Side-chain swaps in a minibinder against UPF0102 protein GEU78_09960

The target is UPF0102 protein GEU78_09960 from Actinomycetota.

Target sequence: MHARSKLGRAGEGLAADLYRRAGFTVLERNFRSGREEIDLVVARGGLLVFCEVKTRRSEEWGSPSEAVHPRKQAALRRVAGAWMSVRRDRLRSGPTEVRFDVVSVIVRGGRAEATLIADAF

Starting binder: MIKAKEPFTPKKIKKARKKLKKMMKKRPGLKVKLVEERDEEGTSTLTLVVDLKNPKSDDEVFEALQEAFAAMR

Backbone model:
């Protein structure tokens, strides 16, 4: 079990709550394949969403990490493929659409923001 | 480029804002808002912003964020 901060764990919980309020079902949390991990897998109808949750304390708003680095995007696409292969019983007819989202939680200077970015990459 | 459909309904967002207003009335020094944006490519963002006056630590601010999320349920 890797050492994930209390802030990171709470951010994942917040993200799950956001999706549930939007009518999604949470299918998986913290799925690992090799060295790669995806924080959330959620579904609504034929839409399957793989979500990366980013939680940080930032010195400045708009830090360099607001976009997911291309190497991380590729890693997340690989883990998503692994998930769909391993969890075939949860995908009886397969999704009609696959989407990658980001949930960003930033805390700084008396202010906190939690942002859901749909179809981030 | 065409992006995925908006994940939140206007009705749910309106209800969330009402609950956040009630939360702010109960806690002086707390400001909370829910910001929805959509770009030309169809990318949707929903941001919960919390500002806490004179926080003792970042943990207190994060706890206020968690409370705001809980209030919206």
């Amino acid at each position: 079990m890797h050492a994930r901060s209390k802030l990171g764990r709470a951010g994942e919980g917040l993200a799950a709550d956001l999706y549930r309020r939007a009518g999604f079902t949470v299918l998986e949390r913290n799925f690992r394949s090799g060295r790669e991990e995806i924080d959330l897998v959620v579904a609504r109808g034929g839409l399957l969403v793989f979500c990366e949750v980013k939680t940080r304390r930032s010195e400045e708003w708009g830090s360099p990490s607001e976009a997911v680095h291309p190497r991380k995007q590729a890693a997340l696409r690989r883990v998503a493929g692994a998930w769909m292969s391993v969890r075939r019983d949860r995908l009886r007819s397969g999704p009609t659409e696959v989407r990658f989202d980001v949930v960003s939680v930033i805390v700084r200077g008396g202010r906190a923001e939690a942002t859901l970015i749909a179809d981030a990459f | 480029m065409i992006k995925a459909k908006e994940p939140f309904t206007p009705k749910k967002i309106k209800k969330a804002r009402k609950k956040l207003k009630k939360m702010m009335k109960k806690r002086p020094g707390l400001k909370v808002k829910l910001v929805e944006e959509r770009d030309e490519e169809g990318t949707s963002t929903l941001t919960l912003v919390v500002d806490l006056k004179n926080p003792k630590s970042d943990d207190e601010v994060f706890e206020a964020l968690q409370e705001a999320f809980a209030a919206m349920r």

All structures and outcomes here are computed predictions, so experiments might show something different.

Problem 1. Binder D58, in the second helix, forms a salt bridge with target R57 and touches target V107. What does D58W do?

Solution. The candidate ranks about the same, and the start remains the running best. Tryptophan rests against target K6, L7 and R57, perhaps making up for the lost charge pair.

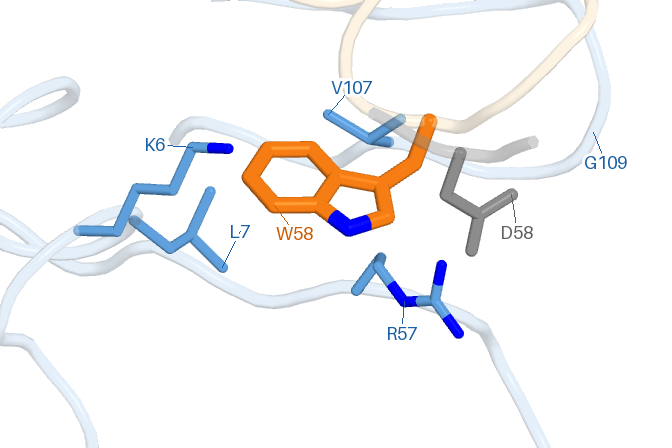
D58W near target K6, L7, R57 and V107, with the old side chain gray, the new one orange and target residues blue. Here and below, any dashes link polar atoms that lie close in one sampled model; the text follows the consensus of the predictions, so the two can differ.

Problem 2. Binder V50, in the second strand, pairs backbones with target A112, while binder F69, in the second helix, touches target L14, L18 and A114. How do V50E and F69M fare together?

Solution. They make a far poorer predicted binder and are dropped. The binder cannot be placed reliably on the target. A charge in the pairing strand may be disruptive, but neither swap is tested alone.

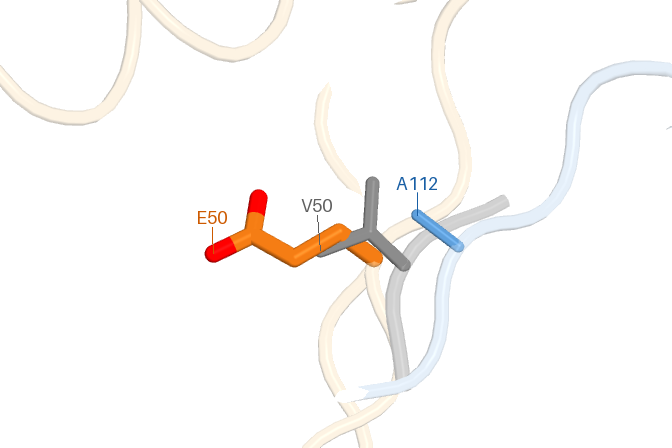
V50E near target A112, with the candidate laid onto the earlier design's pose.

Problem 3. Binder strand residue V49 touches target R111 and E113, and binder helix residue V61 meets target V107, G110, R111 and A112. What follows from V49F with V61P?

Solution. Predicted binding hardly changes, and neither is kept. Phenylalanine retains target E113, and proline retains target G110 and R111, suggesting that the other contacts are dispensable.

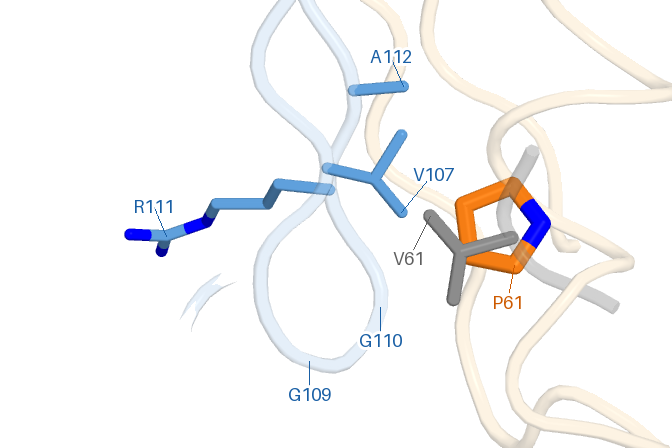
V61P beside target V107, G110, R111 and A112.

Problem 4. Binder I2, in the opening loop, has no lasting contact with the target. Does I2P matter?

Solution. It ranks better and becomes the running best. Proline makes no steady contact either, though binder D59 gains a salt bridge to target K6 and binder R73 meets target R21. Proline may stiffen the loop, but its own contacts offer no explanation.

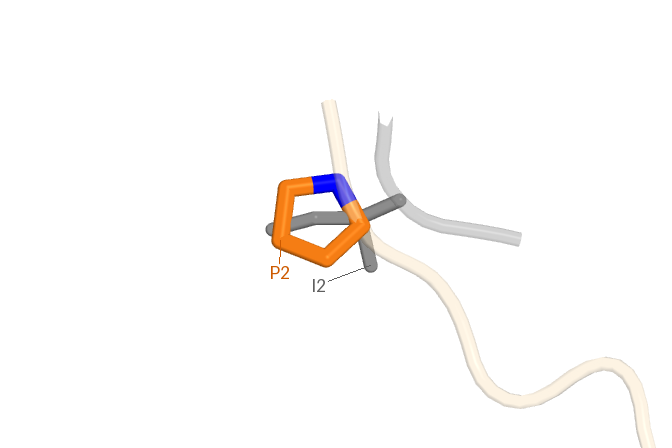
I2P, with no target residue near enough to draw.

Problem 5. Binder K12, in the first helix, grazes target R21, A22 and G23. How does K12R compare?

Solution. The ranking is essentially level, so lysine stays. Arginine only brushes target R21, and exchanging positive side chains at so loose a contact probably matters little.

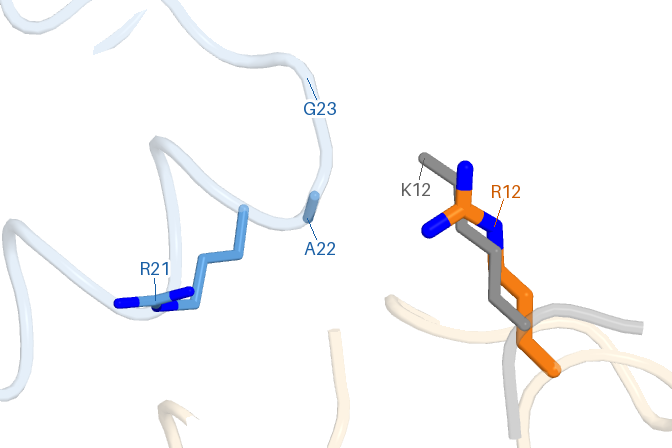
K12R near target R21, A22 and G23.

Problem 6. Binder loop residue K5 makes a salt bridge with target D119. What is the effect of K5R?

Solution. This is a comparable predicted binder and is not adopted. Arginine bridges to both target E97 and D119, but competition from water may limit the extra pair's value.

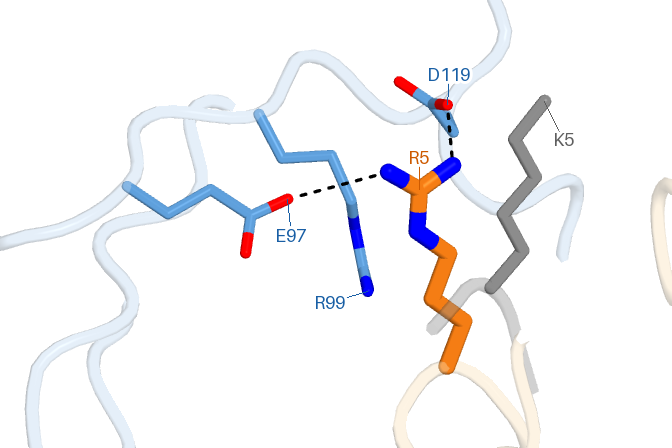
K5R with target E97, R99 and D119.

Problem 7. Binder L65, in the second helix, lies against target L14, A112 and A114. What happens with L65W?

Solution. The swap is predicted to diminish binding, so leucine stays. Tryptophan touches target L14, D17 and A114, while binder F62 loses target V105 and binder F69 trades target A114 for D17. The large ring probably displaces its neighbors.

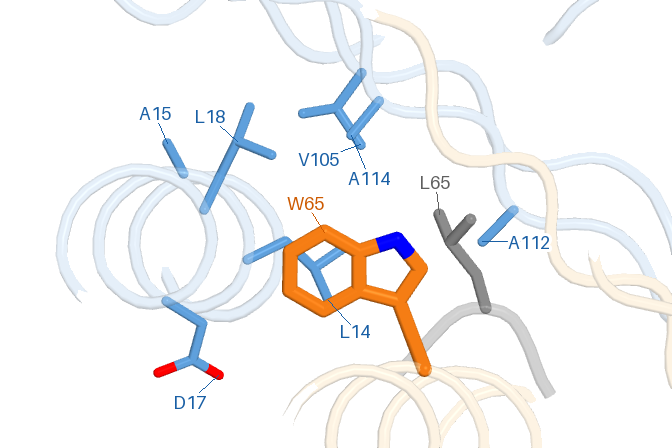
L65W among target L14, D17, V105, A112 and A114.

Problem 8. One helical turn along, binder F69 contacts target L14, L18 and A114. How does F69A rank?

Solution. It ranks far better and joins the running best. Alanine only skims target L14 and D17, but binder K12, A16 and L48 gain contacts with target G23, R21 and L18, respectively. Although some other contacts go, removing the ring seems to let the rest of the binder settle against the target.

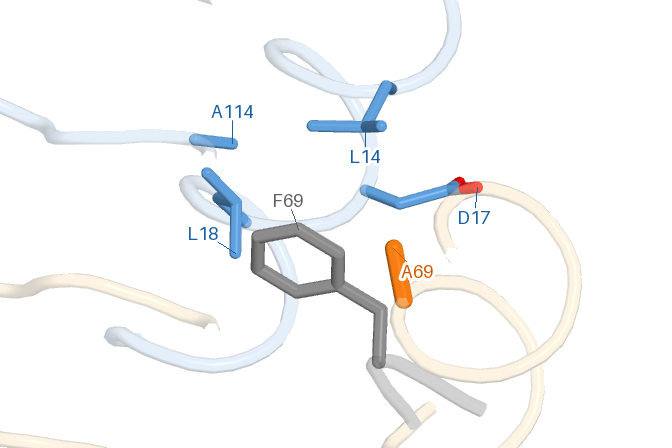
F69A beside target L14, D17, L18 and A114.

Problem 9. Binder A69 is in light contact with target L14 and D17. What does A69Y bring?

Solution. The result is a far poorer predicted binder, and alanine stays. Tyrosine hydrogen-bonds to the backbone of target L18 and leans on target L18 and R21, but binder F8, K12 and A16 lose target A22, G23 and R21, respectively. A ring here appears to prop the interface open.

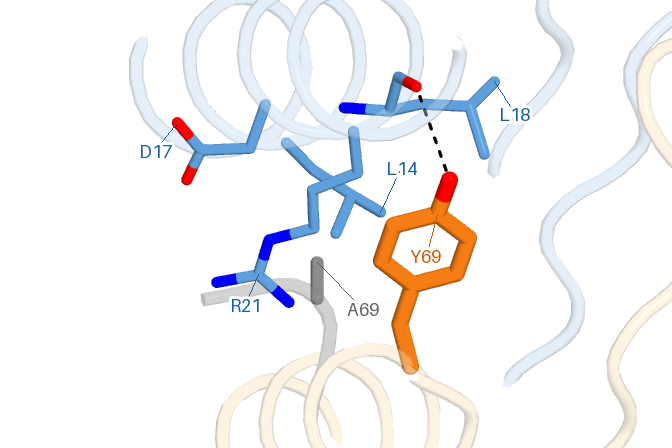
A69Y beside target L14, D17, L18 and R21.

Problem 10. In the binder's opening loop, A4 makes a backbone hydrogen bond to target R99, and T9 has no regular partner. What comes of A4T with T9D?

Solution. Together they are predicted to boost binding, and both are carried forward. Binder T4 hydrogen-bonds to target E97 and D119, and binder D9 pairs backbones with target A22. Binder K3 also reaches target D119. The loop may be better anchored, though the credit cannot be divided.

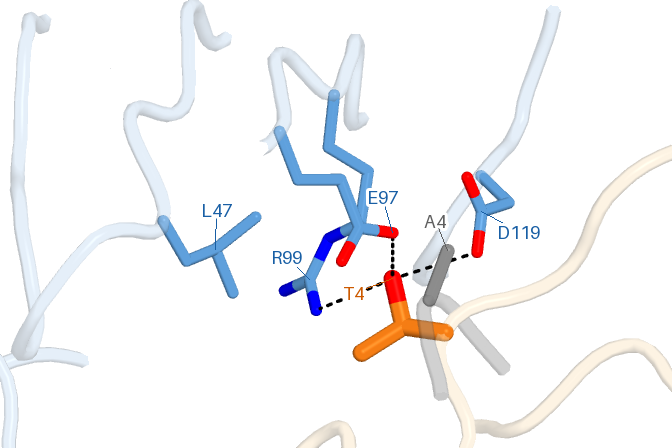
A4T near target E97, R99 and D119.

Problem 11. Binder D9 shares a backbone hydrogen bond with target A22, and binder L65 touches target L14 and A112. Where do D9T and L65F leave the design?

Solution. It ranks far worse, and both swaps are discarded. Threonine keeps the backbone bond and adds hydrogen bonds to target A22 and R44, while phenylalanine adds target E113 and A114. Crowding at binder position 65 would fit the L65W result, but losing aspartate may also matter.

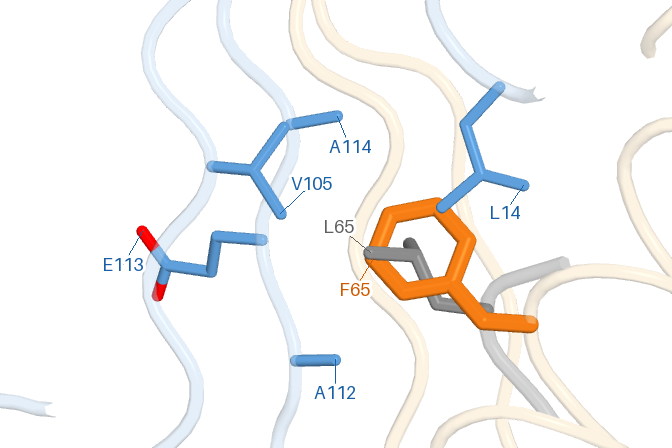
L65F among target L14, A112, E113 and A114.

Problem 12. Binder A16, in the first helix, has no persistent target contact in the running best. What does A16D change?

Solution. The candidate is a poorer predicted binder and is set aside. Aspartate scarcely reaches target R21, and binder F8, D9 and I13 all lose their contacts with target A22. A larger, charged side chain may unsettle this region despite the nearby positive charge.

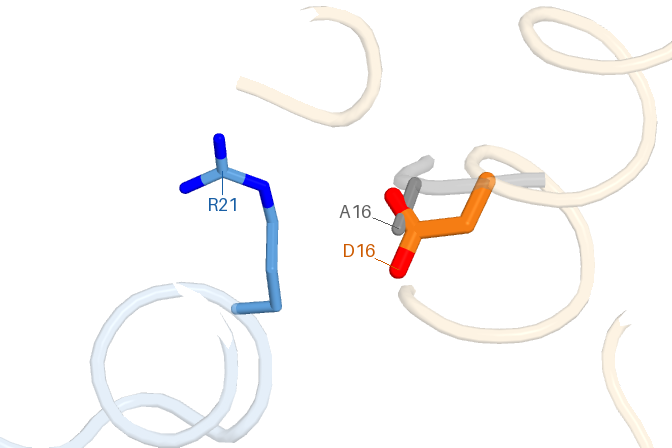
A16D near target R21.

Problem 13. The binder's last residue, R73, forms a salt bridge with target D17 and sits near the like charge of target R20. How does R73N fare?

Solution. It ranks about equally, so arginine remains. Asparagine hydrogen-bonds to target R21. Removing an attraction and a repulsion together may roughly cancel out.

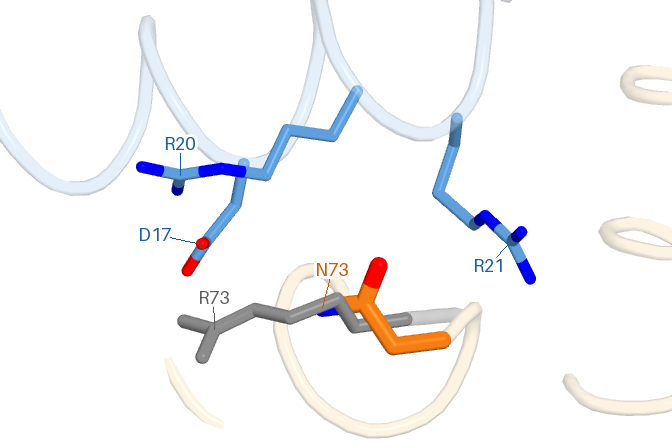
R73N with target D17, R20 and R21.

Problem 14. Binder M72 ends the second helix, touching target R21 and hydrogen-bonding to it through the backbone. What does M72A do?

Solution. It yields a better predicted binder, the new running best. Alanine still touches target R21, which now bonds to the backbone of binder A16. Binder E6 gains a salt bridge with target R44. Trimming methionine plausibly gives target R21 room between the binder's helices.

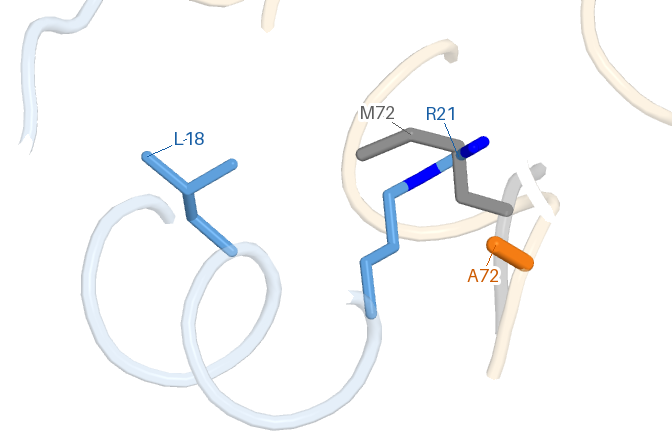
M72A beside target L18 and R21.

Problem 15. Binder T4 hydrogen-bonds to target E97 and D119, while binder R73 pairs with target D17 and lies against target R20. What about T4S with R73N?

Solution. Predicted binding is much the same, and neither is retained. Serine only grazes target E97 and D119, and asparagine has no stable partner, so the lost polar contacts seem inessential.

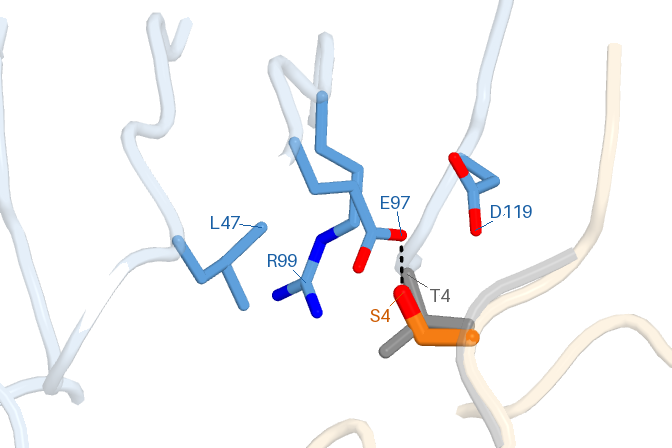
T4S near target E97, R99 and D119.

Problem 16. Binder T47, in the pairing strand, touches and hydrogen-bonds to target T115. Does T47S shift the ranking?

Solution. The candidate roughly ties, and threonine stays. Serine preserves both interactions, suggesting that threonine's methyl group contributes little.

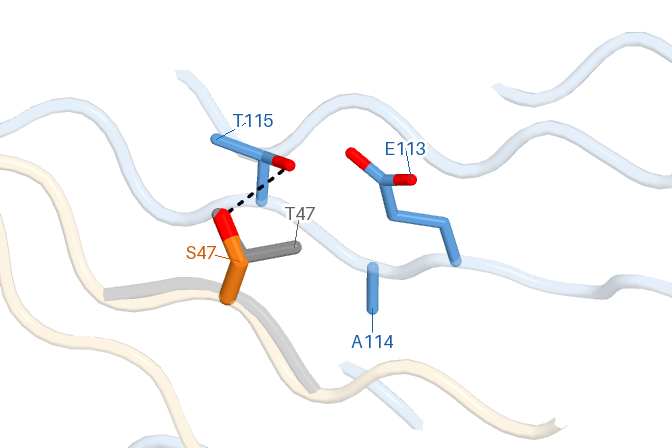
T47S opposite target E113, A114 and T115.

Problem 17. With binder T47 still bonded to target T115, how does T47H compare?

Solution. It too ranks about the same and is not kept. Histidine hydrogen-bonds to target E113 and T115, while binder T45 loses target T115. This position seems to accept varied polar side chains.

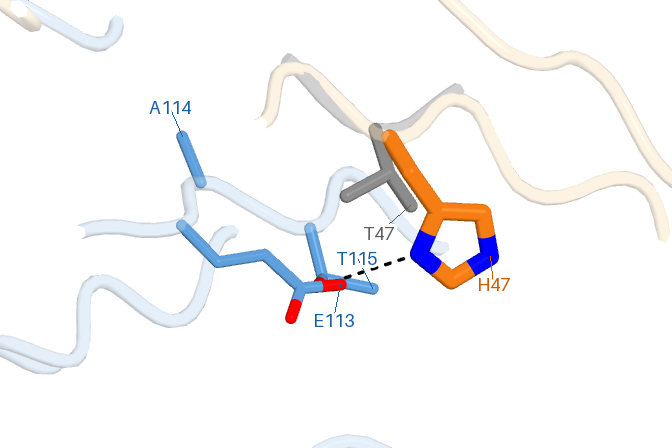
T47H opposite target E113, A114 and T115.

The overall best design carries I2P, A4T, T9D, F69A and M72A, and is a far better predicted binder than the start.

Final binder: MPKTKEPFDPKKIKKARKKLKKMMKKRPGLKVKLVEERDEEGTSTLTLVVDLKNPKSDDEVFEALQEAAAAAR

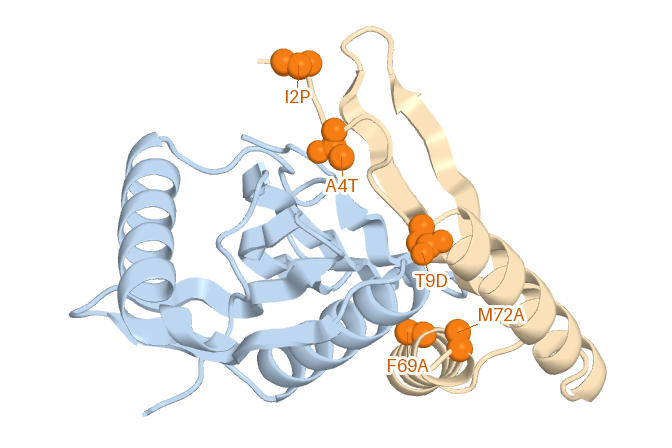
The final complex, with the target pale blue, the binder pale orange and side chains that differ from the start as orange spheres.

The predictions favor a binder whose S44, L46, L48, V50 and L52 pair backbones with the target from A118 back to G110. Alongside, binder F62 and L65 cover a hydrophobic patch around target L14. Leucine suits binder position 65, and alanine is preferred at 16, 72 and especially 69, near the target helix carrying R21. In the binder's opening loop, the predictions favor P2 and the combination of T4 and D9, which meet target E97, D119 and A22.

Binder positions 5, 12, 47, 58 and 73 tolerate the alternatives tried. The predictions argue against aromatic rings at binder positions 65 and 69, aspartate at 16 and, less certainly, a charge at 50. On this target, a close overall fit appears to count for more than extra contacts from one side chain.